# A nanobody against a DUF2442 protein, mutation by mutation

Our target was a DUF2442 domain-containing protein from the Terrabacteria group: MFEFNGIVYADTPEELLKITEAKVTGRKMMLLTFSSGEQRVFDAEILKGEVFEPLEDDTIFENFTIVHGVITWMNEEIDCAPEYMYDHSYPYSYEELA

And here is the nanobody we started from: QVQLVESGGGLVQPGGSLRLSCAASGFTSPIIAMGWYRQAPGKQRELVARFILGVYIKYADSVKGRFTISGDNAKNTVYLQMNSLKPEDTAVYYCNANTASGNPSSGANDYWGQGTQVTVSS

Let me first walk you around the site. The target offered a strand and loop running from Lys23 to Met29, a stretch carrying Val41 and the acidic Asp43 and Glu45, and a tyrosine-rich tail from Tyr90 onward. I'll number each chain sequentially, without an antibody scheme.

Every structure and outcome here was computed, and none was measured. A script chose the mutations, and each variant was built on and compared with the best design so far, the incumbent.

## Arginine 50 to tyrosine, glycine 102 to arginine

The starting nanobody had no reliable placement on the target, so I can't say what these CDR2 and CDR3 residues touched. Binding-wise, the variant was predicted to be impaired. Its placement was uncertain too, leaving no contacts to explain why.

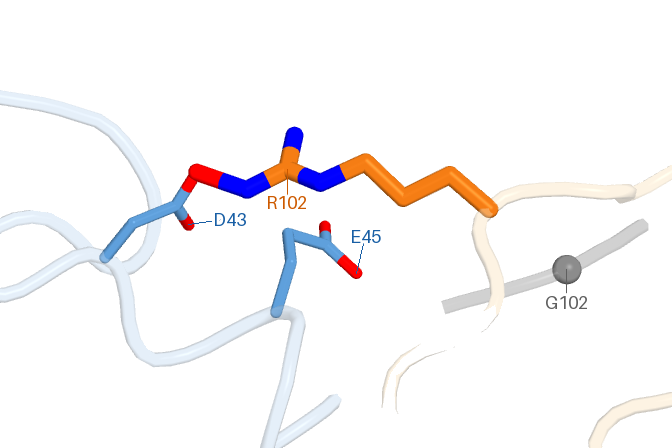
Glycine 102 to arginine near target Asp43 and Glu45, with the old binder laid onto the new pose, the old residue gray, the new orange and the target's blue. Throughout, dashed lines are the polar contacts of just the one model drawn; the text follows the consensus of the predictions, so the two can differ.

## Tyrosine 56 to valine, threonine 99 to isoleucine

Both positions received branched aliphatic side chains, again with no known contacts to lose. If I had to sum up the prediction in a word, it'd be worse. No trustworthy pose emerged.

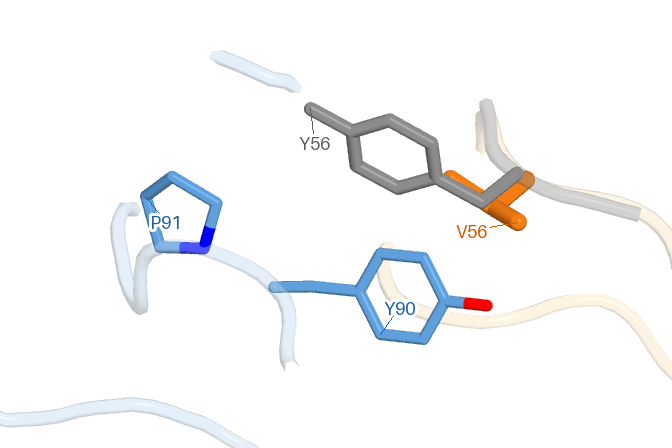
Tyrosine 56 to valine, with target Tyr90 and Pro91.

## Isoleucine 32 to glutamate, threonine 99 to asparagine

Here the still unplaced nanobody took an acid in CDR1 and an amide in CDR3. The change seemed to hurt predicted binding. The pose remained unresolved, and we kept the starting design.

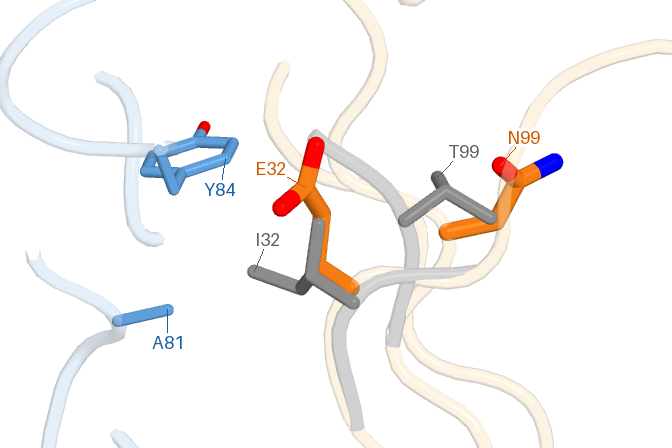
Isoleucine 32 to glutamate and threonine 99 to asparagine near target Ala81 and Tyr84, the old binder laid onto the new pose.

## Valine 55 to arginine, lysine 58 to arginine

Neither of these CDR2 residues had an identifiable partner. Binding-wise, the double-arginine variant was predicted to be greatly improved, and it became the incumbent.

Now we had a pose to read. Binder Arg55 formed a salt bridge with target Glu96, while binder Arg58 paired with target Asp43 and lay against Ile46. Charge complementarity probably helped seat the loop, though I can't divide the credit.

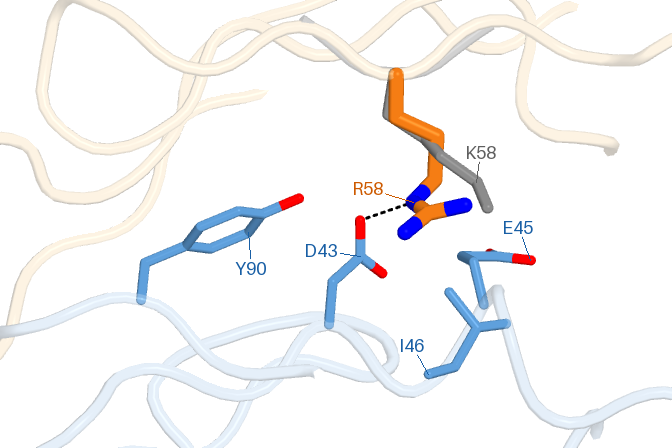
Lysine 58 to arginine, with target Asp43, Glu45, Ile46 and Tyr90.

## Tyrosine 56 to arginine, serine 101 to alanine

In the new incumbent, Tyr56 rested on target Tyr90, and Ser101 in CDR3 grazed target Lys23. Changing them seemed to hurt predicted binding badly. The pose became unreliable again, perhaps because the contact between aromatic rings had helped hold it.

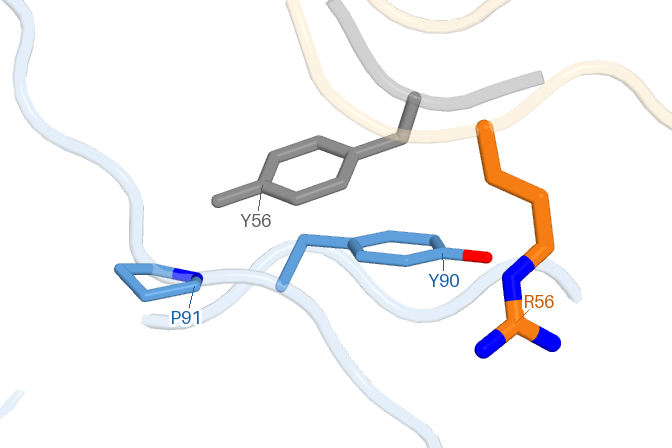
Tyrosine 56 to arginine, with target Tyr90 and Pro91.

## Isoleucine 52 to phenylalanine, serine 105 to threonine

Ile52 in CDR2 sat against target Asp43 and Tyr90, while Ser105 in CDR3 had no lasting partner. Summed up briefly, the prediction was much worse. With no dependable pose, I can only suspect that the ring was too bulky for the isoleucine's space.

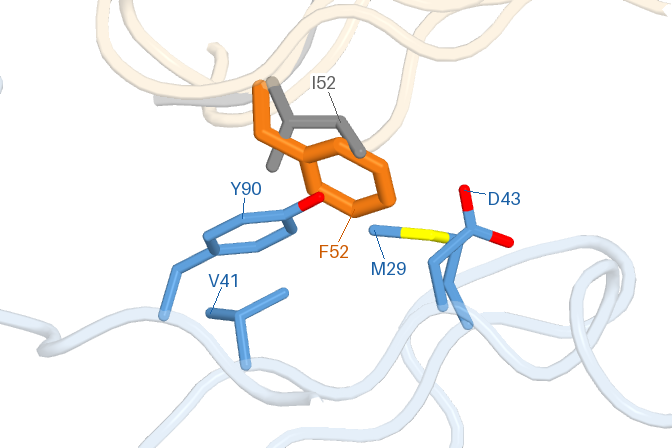
Isoleucine 52 to phenylalanine, laid onto the earlier pose, with target Met29, Val41, Asp43 and Tyr90.

## Isoleucine 31 to valine, serine 101 to asparagine

Ile31 in CDR1 brushed target Leu97, as binder Ser101 did target Lys23. The change seemed to do almost nothing to predicted binding, so the incumbent stayed. Binder Val31 lost its contact and Asn101 hydrogen-bonded to target Tyr94. Notice that a new hydrogen bond did not guarantee a gain.

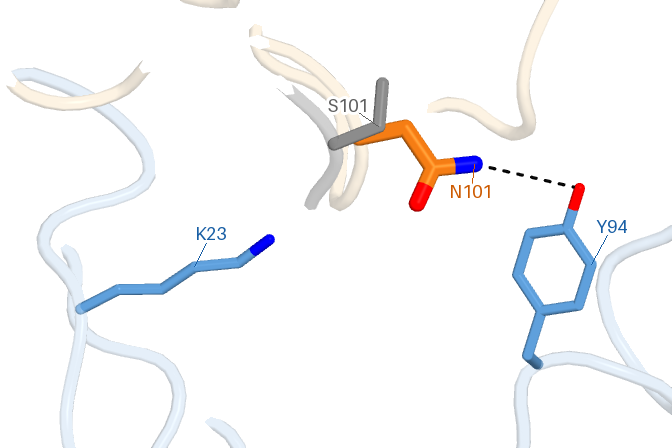
Serine 101 to asparagine, with target Lys23 and Tyr94.

## Isoleucine 31 to threonine, tyrosine 56 to leucine

Binder Ile31 lightly touched target Leu97, and binder Tyr56 leaned on target Tyr90. Binding-wise, this variant was modelled as impaired. The threonine found no steady partner. The leucine still reached target Tyr90, but may have been a poor substitute for a broad, flat ring.

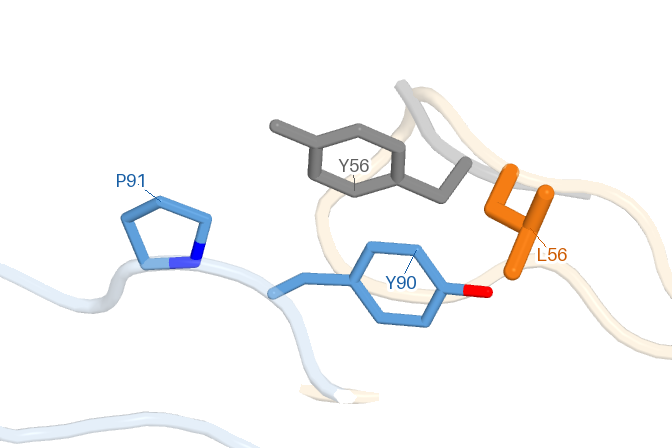
Tyrosine 56 to leucine, with target Tyr90 and Pro91.

## Arginine 58 to histidine, aspartate 110 to asparagine

Binder Arg58 made its salt bridge to target Asp43 and touched Ile46. Asp110 in CDR3 lay on target Gly26 and hydrogen-bonded to the Arg27 backbone. In a word, the prediction was better, and both mutations were carried forward.

Binder His58 hydrogen-bonded to target Asp43 and nestled against Glu45 and Ile46, while binder Asn110 rested on target Gly26 and Arg27. The compact ring may have fitted better, or the neutral amide may have been easier to bury than an acid.

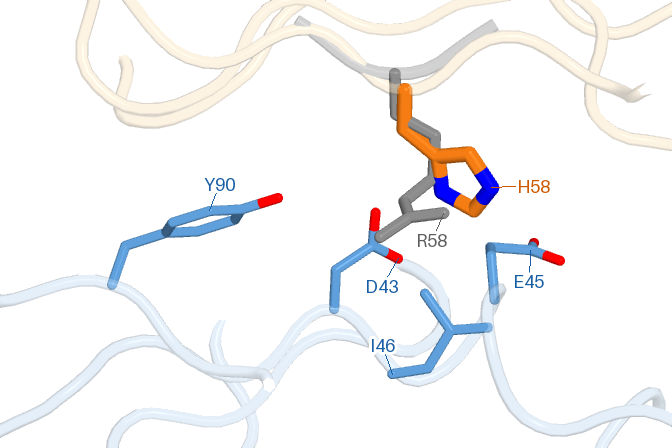
Arginine 58 to histidine, with target Asp43, Glu45, Ile46 and Tyr90.

## Leucine 53 to isoleucine, tyrosine 56 to glutamine

Within CDR2, Leu53 covered target Val41 and Tyr92, and Tyr56 met target Tyr90. The change seemed to hurt severely in the prediction, and no credible pose remained. Moving the leucine's branch point, removing the ring, or both could have loosened that hydrophobic patch.

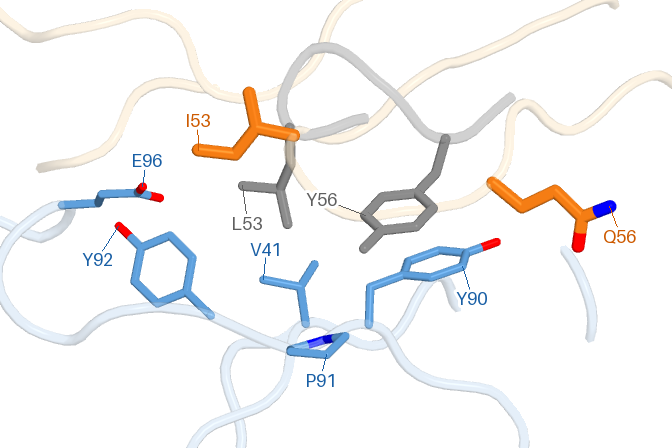
Leucine 53 to isoleucine and tyrosine 56 to glutamine, laid onto the earlier pose, with target Val41, Tyr90 and Tyr92.

## Threonine 99 to leucine, alanine 100 to aspartate

These CDR3 neighbours only skimmed the target, the threonine at Thr25 and the alanine at Lys23 and Tyr92. Binding-wise, the variant was predicted to be improved, and it took over as incumbent.

Binder Leu99 still hardly touched anything. Its neighbour Asp100, however, formed a salt bridge with target Lys23, hydrogen-bonded to Tyr92, and packed against Tyr92 and Tyr94. Binder Ile32 also regained contact with target Val41 and Tyr92. A carboxylate suits a lysine and a tyrosine hydroxyl, so I suspect the aspartate, though it didn't arrive alone.

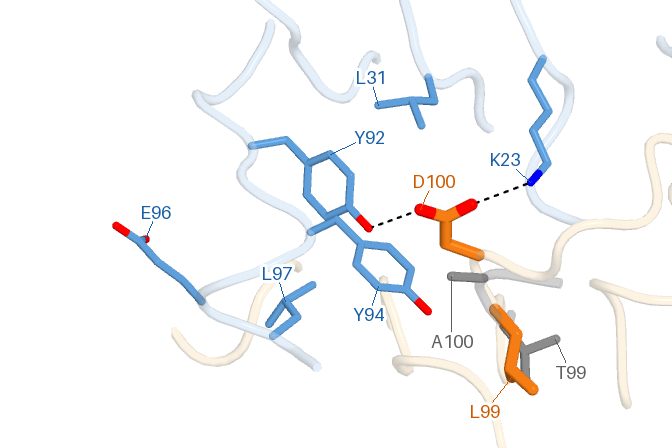
Alanine 100 to aspartate and threonine 99 to leucine, with target Lys23, Leu31, Tyr92 and Tyr94.

## Isoleucine 52 to leucine, serine 106 to aspartate

Binder Ile52 touched target Met29, Asp43 and Tyr90. Ser106 in CDR3 sat against target Val24 and hydrogen-bonded to Glu62. My one-word summary of the prediction would be worse. The leucine lost target Tyr90, and the aspartate held no stable contact, plausibly because target Glu62 repelled it.

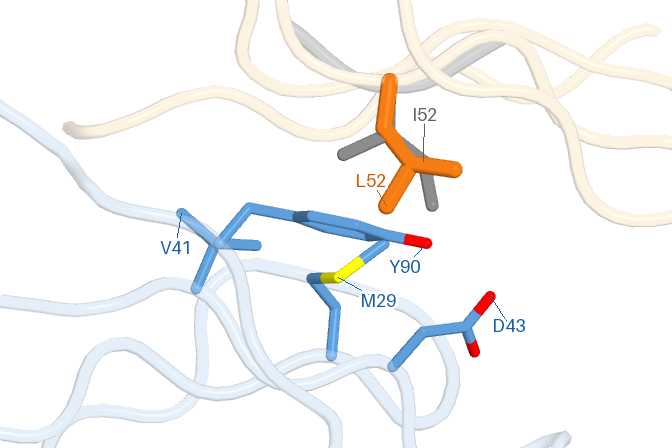
Isoleucine 52 to leucine, with target Met29, Val41, Asp43 and Tyr90.

## Leucine 53 to tyrosine, serine 105 to tyrosine

Binder Leu53 lay among target Val41, Tyr92 and Leu97, while binder Ser105 had no regular partner. The tyrosines seemed to hurt predicted binding a great deal. Binder Tyr53 added target Tyr90, but CDR1 lost contacts at Ile32 and Ala33, as though the ring had wedged it away. Binder Tyr105 remained unengaged.

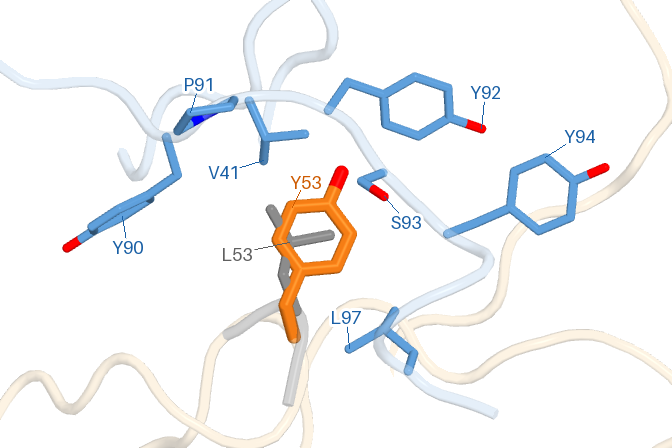
Leucine 53 to tyrosine, with target Val41, Tyr90, Tyr92 and Leu97.

## Proline 30 to arginine, aspartate 100 to alanine

Pro30 in CDR1 rested on target Tyr94, Leu97 and Ala98, and binder Asp100 engaged target Lys23, Tyr92 and Tyr94. Binding-wise, the computed variant was impaired. The arginine merely grazed the tail, and the alanine made only a backbone hydrogen bond to target Lys23. Both the lost packing and the lost salt bridge could have mattered.

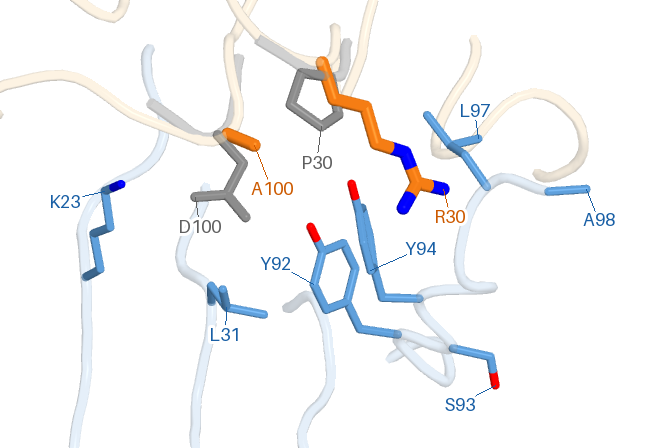
Proline 30 to arginine and aspartate 100 to alanine, with target Lys23, Tyr92, Tyr94 and Leu97.

## Isoleucine 31 to phenylalanine, arginine 50 to tyrosine

Binder Ile31 just reached target Leu97. Binder Arg50 formed a salt bridge with target Asp43, lay along Met29, and hydrogen-bonded to the Arg27 and Lys28 backbone. Put briefly, the prediction was far worse. The nanobody could no longer be placed with confidence, probably because tyrosine could not replace arginine's charge and spread of donors.

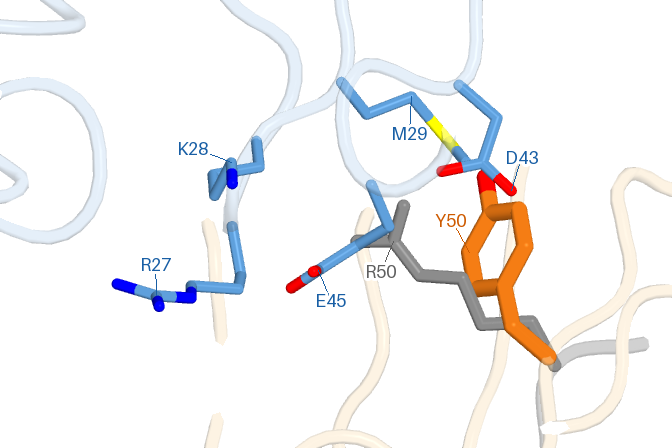
Arginine 50 to tyrosine, laid onto the earlier pose, with target Arg27, Lys28, Met29 and Asp43.

## Tyrosine 56 to asparagine, serine 106 to threonine

Recall that binder Tyr56 met target Tyr90, and binder Ser106 met target Val24 and Glu62. This change seemed to hurt modelled binding sharply. The asparagine still touched target Tyr90, presumably with less surface. The threonine disengaged despite keeping a hydroxyl, so perhaps its extra methyl didn't fit.

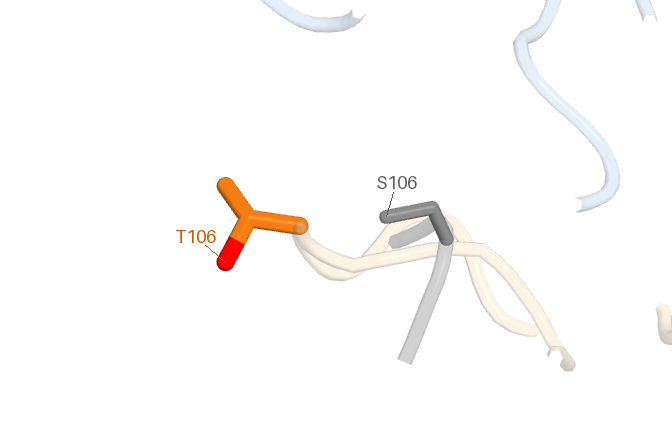
Serine 106 to threonine, the old binder laid onto the new pose, with no target residue close enough to draw.

## Leucine 53 to phenylalanine, serine 101 to glutamine

Binder Leu53 contacted target Val41, Tyr92 and Leu97, and binder Ser101 now had a backbone hydrogen bond to target Lys23. Binding-wise, the variant was predicted to be heavily impaired.

The glutamine lost that bond. The phenylalanine added target Tyr90, while binder Pro30 and Ile32 gave up contacts. Once again, a larger ring appeared to gain ground at CDR1's expense.

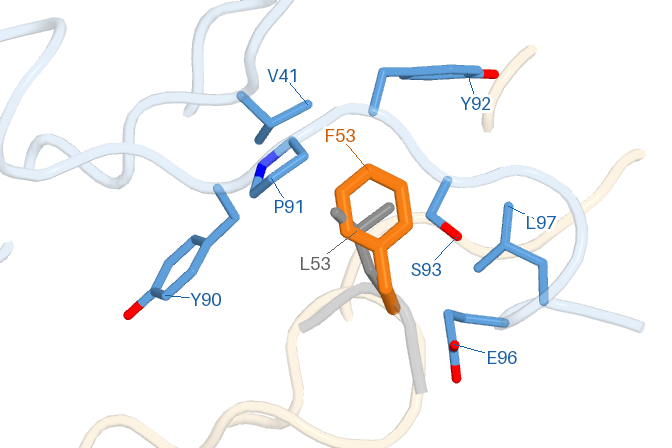
Leucine 53 to phenylalanine, with target Val41, Tyr90, Tyr92 and Leu97.

## Asparagine 98 to aspartate, asparagine 110 to serine

In CDR3, Asn98 hydrogen-bonded to the target backbone at Thr25 and Arg27, and Asn110 lay against target Gly26 and Arg27. If I had to sum up this prediction, it'd be much worse.

The aspartate stayed near target Thr25 and Gly26 but lost the hydrogen bonds, and the serine scarcely reached the surface. A carboxylate cannot donate to backbone carbonyls as an amide can, which likely contributed.

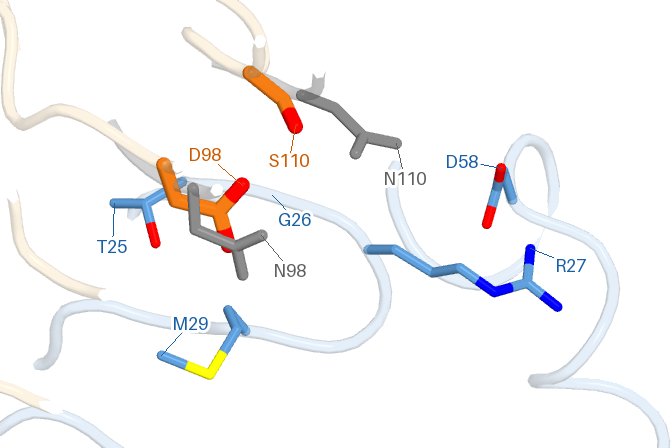
Asparagine 98 to aspartate and asparagine 110 to serine, with target Thr25, Gly26, Arg27 and Met29.

## Leucine 53 to arginine, proline 104 to arginine

Binder Leu53 occupied its patch on target Val41, Tyr92 and Leu97, while Pro104 in CDR3 brushed target Val24. The arginines seemed to hurt predicted binding severely.

Binder Arg53 kept only target Tyr92, adding a hydrogen bond to its backbone, and binder Arg104 grazed target Lys23. Binder Pro30 lost its hold on the tail. A long, charged side chain probably suited that hydrophobic patch poorly.

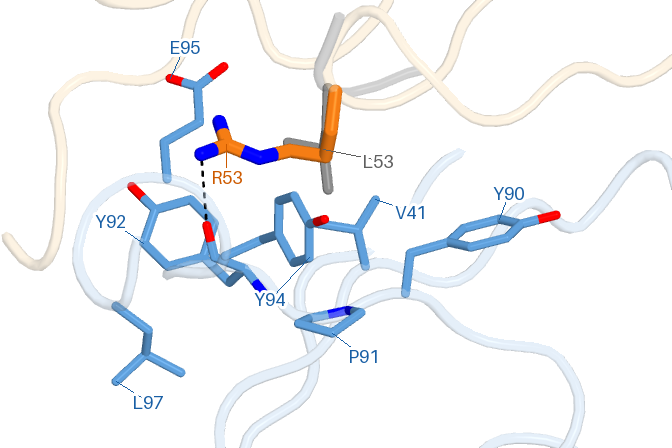
Leucine 53 to arginine, with target Val41, Tyr92, Tyr94 and Leu97.

## What the predictions favored

That left this sequence as the best design: QVQLVESGGGLVQPGGSLRLSCAASGFTSPIIAMGWYRQAPGKQRELVARFILGRYIHYADSVKGRFTISGDNAKNTVYLQMNSLKPEDTAVYYCNANLDSGNPSSGANNYWGQGTQVTVSS

It carried valine 55 to arginine, lysine 58 to histidine, threonine 99 to leucine, alanine 100 to aspartate and aspartate 110 to asparagine. Its predicted binding was far better than the start's, and its interface was confidently modelled.

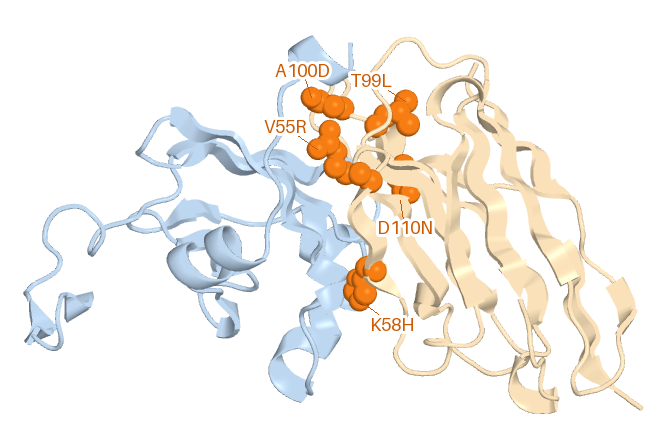
The whole final complex, with the target pale blue, the binder pale orange and side chains that differ from the start as orange spheres.

So what did this target want? Mutations came in pairs, so take these preferences as inferences. Around target Asp43, the predictions favored hydrogen-bond donors, with a charged arginine at binder position 50 and histidine at 58. Binder Arg55 arrived with the first confident pose, although its salt bridge was not among the final contacts. The framework joined in too, with Tyr37 and Leu47 on target Glu45 and Trp112 on target Arg27.

Across target Met29, Val41 and the tail, they favored closely fitting nonpolar side chains, namely binder Pro30, Ile32, Ala33, Ile52 and Leu53, along with the aromatic Tyr56. Every variant that replaced binder Ile52, Leu53 or Tyr56 fared worse.

In CDR3, they favored well-matched polar groups: an acid at 100 for target Lys23, amides at 98 and 110 along target Thr25 to Arg27, and a small serine at 106 for target Glu62.

If you were designing the next binder, the predictions would steer you away from rings at 52 or 53, charge at 53, acids at 98 or 106, and giving up either Arg50 or the ring at 56.